Maturing a nanobody against a bacterial anti-sigma factor antagonist

The target was an anti-sigma factor antagonist from Bacteria, and the sequence used may be one domain of it. Proteins of this family help control transcription by binding anti-sigma factors. The binder was a nanobody, a single antibody domain that meets its target mainly through three loops, CDR1, CDR2 and CDR3. All the structures and outcomes below were computed by a structure prediction model; none was measured in an assay.

Target sequence: MQQITTGDFQVIDNCLMIRLPEEIDHHGAGIICENADKYLLREDVGNVVFDFENTRFMDSSGIGLIMGRYRKISCFGGRVYAIHVDRQIQKIFRLSGLNKIVEVLES

Starting nanobody: EVQLVESGGGQVETGGSLRLSCQASGSVSRIPVEAWFRQRPGKEREFVATIWIALESPTYGSSVKGRFTISRDNAKSTVYLQMNSLKPEDTAVYYCYAKMLRRRSWGQGTQVTVSS

Co-folded model of the target and the binder:
């Protein structure tokens, strides 16, 4: 039995809200991708919001998770947003180029 | 308006194969994602497989992974579900599904029956 806290998902208005876990590693990112993709099939989902409130660390797997959802949601003309982005995560966004595709919102 | 028509259902013995087709018609340009769902007797409709058309990126439900393959023929606007190593548990009505911006379409369904 696999007991993994890999994020919480909620659809609010037209947005899939994804509360990310404390660490985003290779295994966790894969599970988050699979679950998020099921929500992307819903007709009432056209945008994605990543919530970093609980997130302390993110590696290249996390970057890939965000990039992949951007590519998919862009097929609908939708946007990807991030909230609760602290200084450390913001630096990762700039170094990886995610700041060019993710809109960071003031929460 | 997009209309989806499934075909290829029928009866097959355990271990057999079937290939389902879903042909889209109407305003069919730029369907971003198509999927198959199924409904077993007395159960809720469940996810089987999906394909993101422009990304050629298929995803499968855990119960069918390795046995089913989703693909698309862009020229015919047709999505296929190749079902191999069929089990009695795969008996269900199979539905084609398409999602577009703020819209979705379901097919009418096609019956698949797998006998012992």

Residues are numbered sequentially along each chain, not by an antibody scheme.

In the starting model, the nanobody sat on a patch of the target built from two helices and nearby loops. L40 and L41 on one helix and F76 on the other gave the patch a greasy center. K72 and R71 added positive charge at one side, and the loop residues R42, E43 and V45 lay at another.

All three CDRs took part. From CDR1, P32 touched target F76, and V33 touched L41 and F76. From CDR2, T50 met L41, W52 lay against L40, K72 and F76, and L55 covered R71 and K72. F47, from the framework, also met L41. In CDR3, the side chain of K99 hydrogen-bonded to the backbone of L40, R42 and V45, Y97 hydrogen-bonded to the backbone of L41, L101 touched F76, and R104 formed a salt bridge with E43.

Each mutant below was compared with the baseline, meaning the best design so far. A mutant predicted to be better became the new baseline; otherwise the baseline stayed as it was.

1. The first mutant carried W52Q, in CDR2. On this prediction, W52Q would make binding much weaker, so the baseline was kept. W52 had spread its aromatic ring over target residues L40, K72 and F76. With Q52 the model gave no reliable placement of the nanobody, so no new contacts could be read. A likely reason is that glutamine, smaller and polar, could not replace the broad apolar surface of tryptophan.

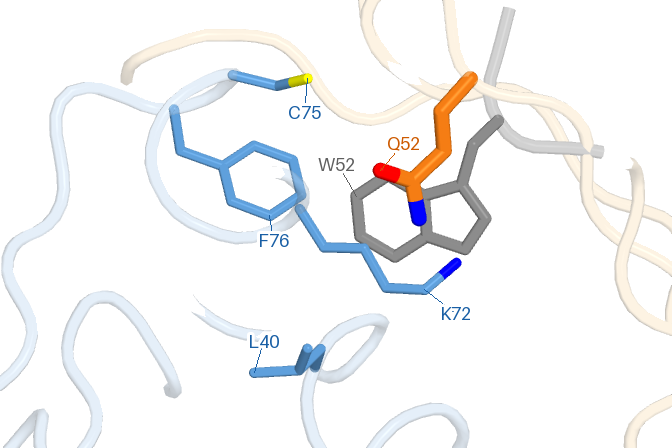
Close-up of W52Q with target residues L40, K72, C75 and F76; the old side chain is gray, the new one orange and the target's residues blue. These views use one predicted model apiece and draw its polar contacts as dashes; a bond that most other predictions lack is treated as absent in the text.

2. The same CDR2 position was then changed by W52E. Computed W52E vs. the baseline; the outcome was strongly negative for binding, and the baseline stayed. The tryptophan contacts with L40, K72 and F76 were again at stake, and again the model could not settle on a pose. Glutamate might have been expected to attract the positive K72. The inference is that a possible charge pairing did not make up for losing the large aromatic side chain.

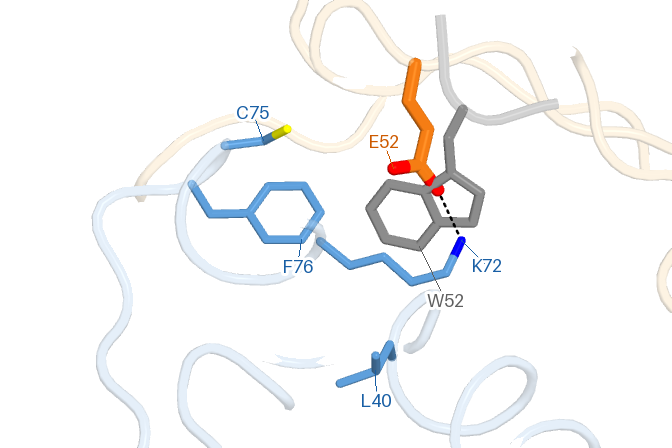
Close-up of W52E with target residues L40, K72, C75 and F76.

3. The next mutation, K99V, was in CDR3. Under K99V, the interface with the target was predicted to become much weaker, and the baseline was unchanged. K99 had done two jobs: its side chain hydrogen-bonded to the backbone of L40, R42 and V45, and it also packed against L41, R42 and F76. No trustworthy pose was returned for V99. Valine is short and uncharged, and its side chain cannot form hydrogen bonds, which probably explains much of the loss.

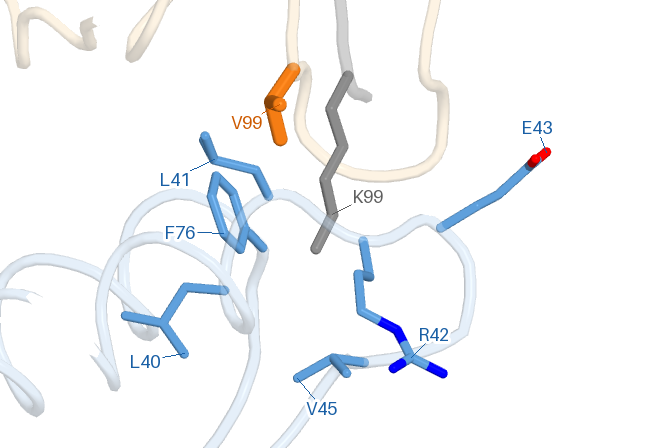
Close-up of K99V with target residues L40, L41, R42, E43, V45 and F76.

4. T50I altered a CDR2 residue. On this prediction, T50I would make binding weaker, though the drop was not among the largest, and the baseline stayed. T50 had rested against target L41, and the position of I50 could not be modelled with confidence. On polarity alone, isoleucine should suit a leucine neighbor, so the contacts do not explain this result. One possibility is that the larger side chain was hard to fit.

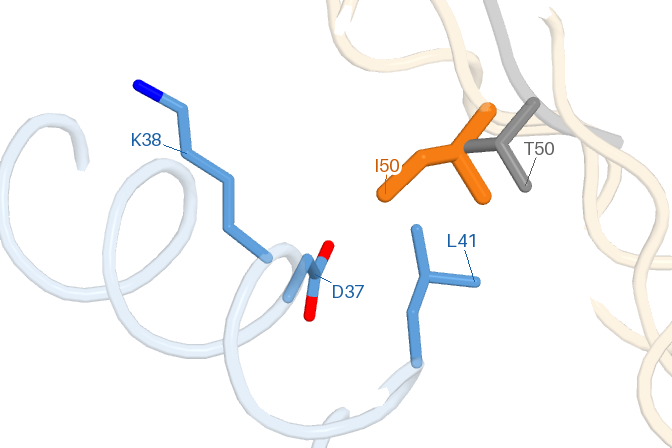
Close-up of T50I with target residues D37, K38 and L41.

5. P32V was a CDR1 mutation. Computed P32V vs. the baseline; the outcome was strongly positive for binding, and P32V was carried forward as the new baseline. P32 had touched only F76, while V32 reached both C75 and F76. Elsewhere, W52 gained contact with L41 and T59 with D37, though V33 let go of F76. Valine is apolar, as this part of the target is, and its added contact with C75 may account for part of the gain.

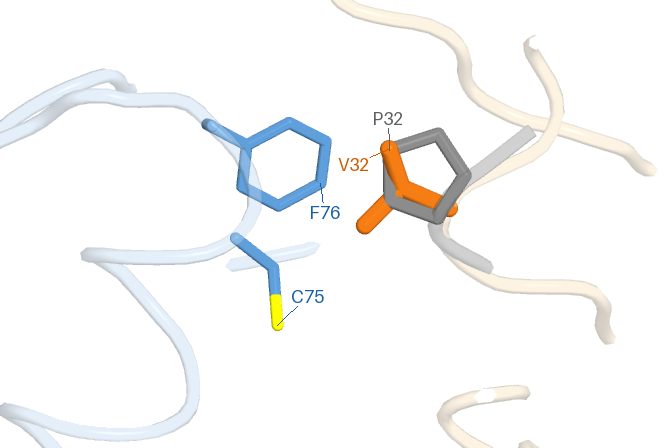
Close-up of P32V with target residues C75 and F76.

6. K99L returned to CDR3. Under K99L, the interface with the target was predicted to become weaker, so the baseline holding V32 was retained. L99 still packed against L41 and F76 and now touched E43, but the side-chain hydrogen bonds to the backbone of L40, R42 and V45 were gone. New hydrogen bonds appeared elsewhere: T59 to K72, the backbone of S62 to target E34, and the backbone of R104 to E43. They evidently did not compensate. The likely lesson is that greasy contact alone was not enough at position 99.

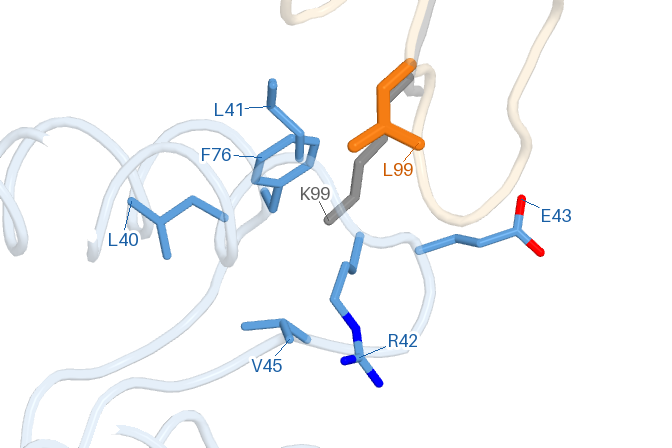
Close-up of K99L with target residues L40, L41, R42, E43, V45 and F76.

7. K99Y tried an aromatic residue at the same place. On this prediction, K99Y would make binding much weaker, and the baseline stood. The contacts at risk were those of K99 with the L40, R42 and V45 backbone and with L41, R42 and F76, and Y99 could not be placed reliably. Tyrosine is large and has a polar hydroxyl, but it lacks lysine's positive charge. That missing charge is a plausible cause, since valine and leucine lacked it too.

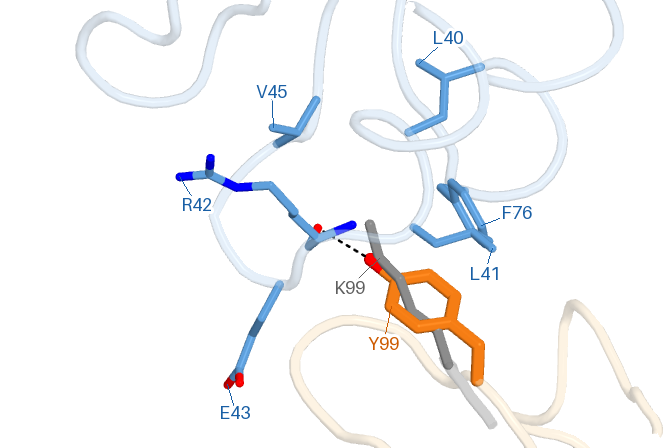
Close-up of K99Y with target residues L40, L41, R42, E43, V45 and F76.

8. L101I was a mild CDR3 mutation. Computed L101I vs. the baseline; the outcome was flat for binding, and the baseline was not replaced. Both L101 and I101 packed against target F76. V33 regained F76 and Y97 came to rest on L41, without a predicted benefit. Leucine and isoleucine are equal in size and similarly apolar, which fits the lack of change.

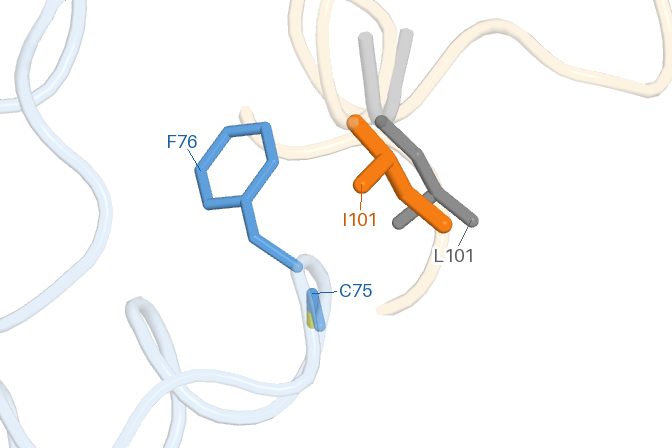
Close-up of L101I with target residues C75 and F76.

9. This mutant combined V33I in CDR1 with R103S and R104N in CDR3. Under V33I, R103S and R104N together, the interface with the target was predicted to become weaker, and the baseline remained. I33 kept L41 and added F76. Position 103 had only a marginal contact with E43 before and after. N104 still touched E43 but lost the salt bridge, because asparagine carries no charge. Further away, W52 lost L41, and T59 lost its contact with target E34 and its hydrogen bond to D37. The lost salt bridge is a reasonable suspect, but the mutations were not tested separately.

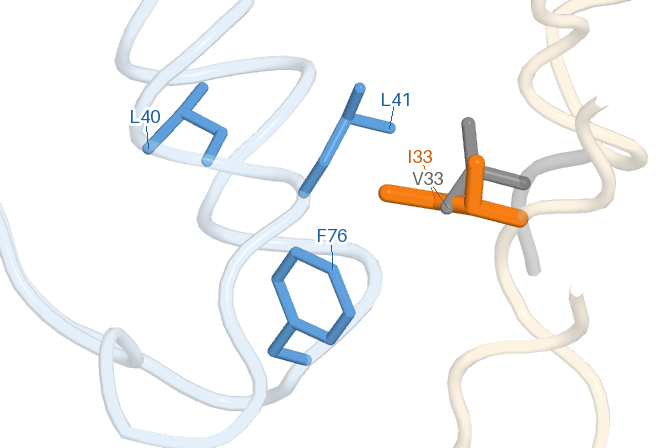
Close-up of V33I with target residues L40, L41 and F76.

10. T50Y and T59Y in CDR2 were joined with K99F in CDR3. On this prediction, T50Y, T59Y and K99F together would make binding much weaker, leaving the baseline in place. T50 had touched L41, T59 had packed on E34 and D37 of the target and hydrogen-bonded to D37, and K99 had held its backbone hydrogen bonds. None of the three new aromatic residues received a dependable position. K99F removed the positive charge, as the earlier failed changes at 99 had done, so it may have contributed; the share of each mutation is unknown.

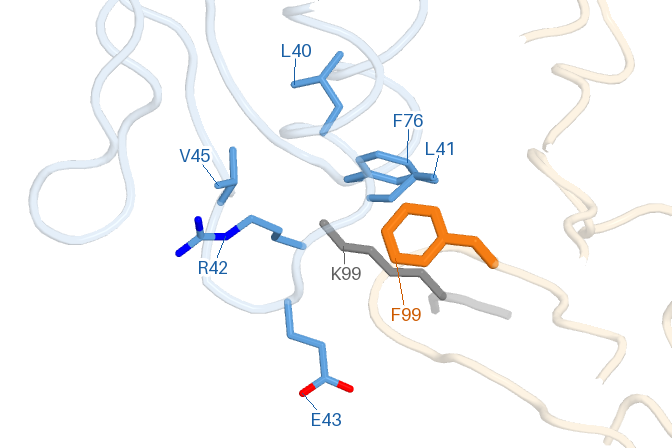
Close-up of K99F with target residues L40, L41, R42, E43, V45 and F76.

11. K99R exchanged one positively charged CDR3 residue for another. Computed K99R vs. the baseline; the outcome was positive for binding, and R99 joined V32 in the new baseline. R99 kept the side-chain hydrogen bonds to the backbone of L40, R42 and V45 and the packing on L41, R42 and F76. It also reached E43, while Y97 gained packing on L41. Arginine's positive charge suits the negative E43, which may explain the improvement.

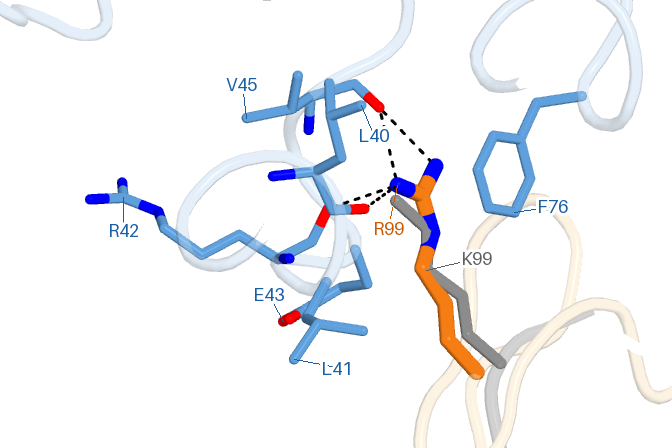
Close-up of K99R with target residues L40, L41, R42, E43, V45 and F76.

12. R30S in CDR1, P58I in CDR2 and L101R in CDR3 were made together. Under R30S, P58I and L101R, the interface with the target was predicted to become stronger, and all three were carried into the new baseline. Positions 30 and 58 had no steady target contact before or after. R101 kept L101's packing on F76 and added a side-chain hydrogen bond to the F76 backbone, something leucine cannot form. Against that, A35 lost L41, and W52 lost D37 and L41. The new hydrogen bond is the clearest visible gain, but the trio was not separated, so no single mutation can be credited.

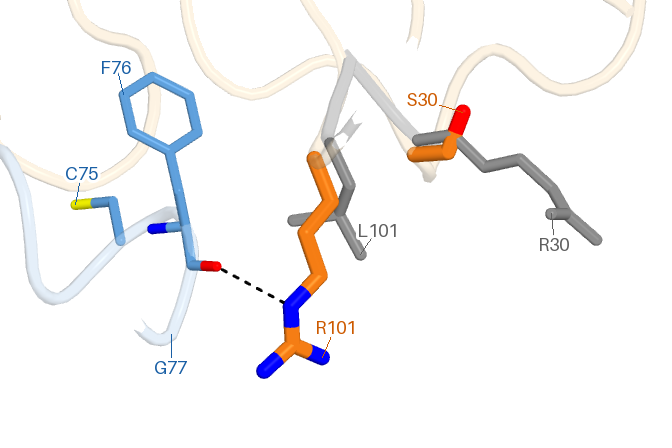
Close-up of L101R and R30S with target residues C75, F76 and G77.

13. E34D changed a CDR1 residue of the nanobody, not E34 of the target. On this prediction, E34D would make binding no different, and the baseline was kept. Neither E34 nor D34 made a steady contact with the target. The two side chains share a negative charge and differ slightly in length, so a flat result is unsurprising.

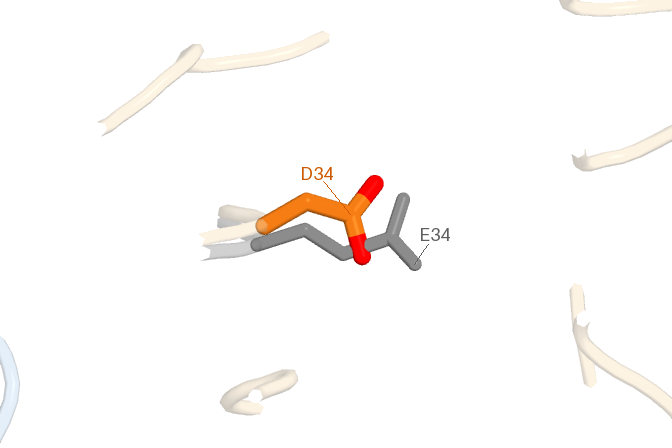
Close-up of E34D, with no target residue close enough to be drawn.

14. V33F in CDR1, W52D in CDR2 and R99H in CDR3 formed one mutant. Computed V33F, W52D and R99H vs. the baseline; the outcome was strongly negative for binding, and the baseline stayed. V33 had packed on L41, W52 on L40, K72, C75 and F76, and R99 had combined backbone hydrogen bonds with packing around L41 and E43. No convincing pose emerged for the mutant. W52D replaced a large aromatic residue with a small charged one, which probably hurt, but the individual effects cannot be divided.

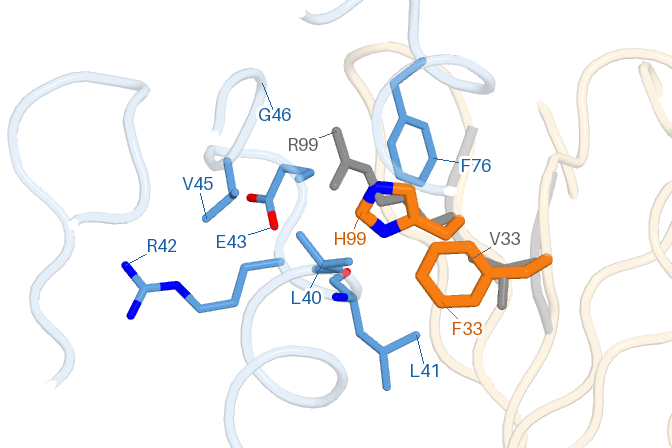
Close-up of R99H and V33F, with the variant laid onto the earlier design's pose, and target residues L40, L41, R42, E43, V45, G46 and F76.

15. T50R put a long, charged side chain into CDR2. Under T50R, the interface with the target was predicted to become much weaker, and the baseline was unchanged. R50 kept L41 and gained a salt bridge with target D37, and W52 regained L41. However, F47 and Y97 both lost their packing on L41. The larger side chain may have disturbed its neighbors around that leucine, though the contacts alone do not fully explain so large a drop.

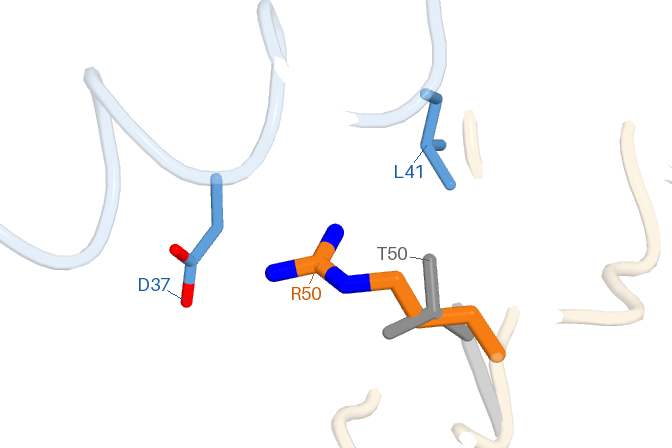
Close-up of T50R with target residues D37 and L41.

16. R102D reversed a charge in CDR3. On this prediction, R102D would make binding no different, so the baseline held. Both R102 and D102 only grazed target E43. Swapping positive for negative beside a glutamate could have been harmful, but the contact was probably too slight for the charge to matter.

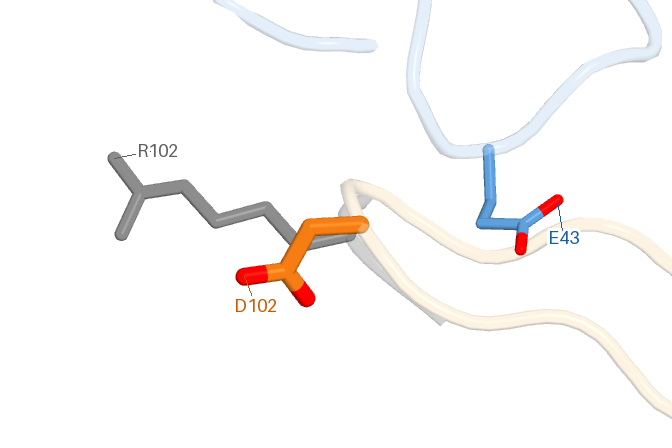
Close-up of R102D with target residue E43.

17. E56S removed a charge from CDR2. Computed E56S vs. the baseline; the outcome was flat for binding, and the baseline remained. Neither E56 nor S56 had a steady target contact. With nothing on the target held by this side chain, its loss of charge had little to act on.

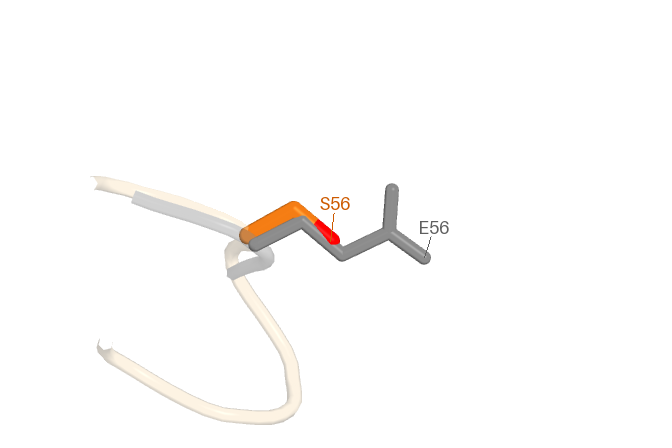
Close-up of E56S, with no target residue close enough to be drawn.

18. R102Y placed an aromatic residue at CDR3 position 102. Under R102Y, the interface with the target was predicted to become neither stronger nor weaker, and the baseline was kept. Like R102, Y102 made only a fleeting contact with E43. This edge position seemed indifferent to both charge and aromaticity.

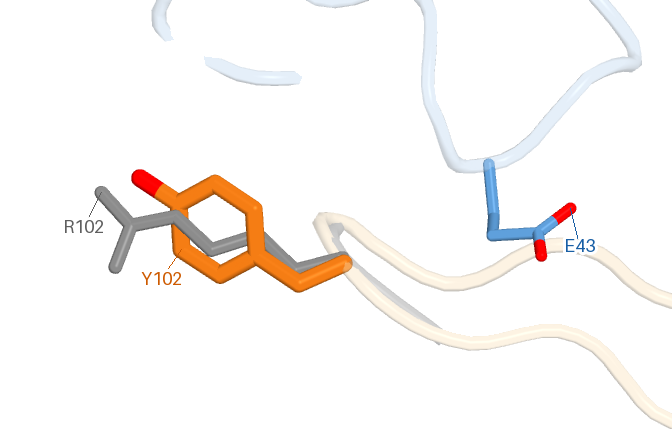
Close-up of R102Y with target residue E43.

The best design overall was therefore the baseline set by the twelfth mutant, carrying R30S, P32V, P58I, K99R and L101R. It was predicted to bind far more strongly than the starting nanobody, with a confidently modelled interface.

Best design: EVQLVESGGGQVETGGSLRLSCQASGSVSSIVVEAWFRQRPGKEREFVATIWIALESITYGSSVKGRFTISRDNAKSTVYLQMNSLKPEDTAVYYCYARMRRRRSWGQGTQVTVSS

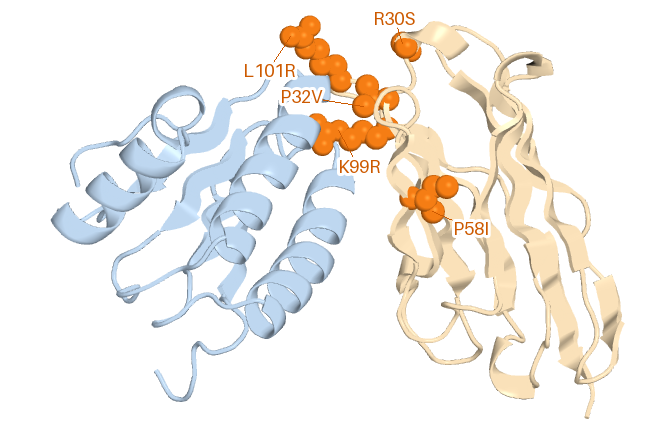
The whole final complex, with the target pale blue, the binder pale orange and the side chains that differ from the start shown as orange spheres.

What this target wants from a binder

The predictions favored a greasy center with well-placed positive charge around it. At position 52, they favored keeping tryptophan against L40, K72, C75 and F76; glutamine and glutamate were each predicted to be much worse. At position 32, valine was strongly preferred to proline, in keeping with the apolar surface of C75 and F76.

Position 99 called for a long, positively charged side chain that could hydrogen-bond to the backbone of L40, R42 and V45 while packing on L41 and F76. Arginine was predicted to be better than lysine, whereas valine, leucine and tyrosine all fell short. Phenylalanine and histidine appeared only in losing combinations, so their own effects remain uncertain.

At position 50, the predictions favored keeping the small threonine beside L41. Isoleucine and arginine were both worse, even though arginine gained a salt bridge. At position 101, leucine and isoleucine were equivalent against F76; arginine looked promising, but only alongside R30S and P58I. R104 is worth keeping for its salt bridge with E43, although its loss was tested only in company. Larger residues at position 33 also remain unresolved for that reason.

Y97, L55 and F47 touched the target in the final model but were never mutated, so their importance is inferred from contacts alone. Positions 34, 56 and 102 tolerated the changes tried and offer room for adjusting other properties. Above all, the predictions advise against giving up the tryptophan at 52 or the positive charge at 99, and against assuming that one added salt bridge will repay disturbed packing around L41.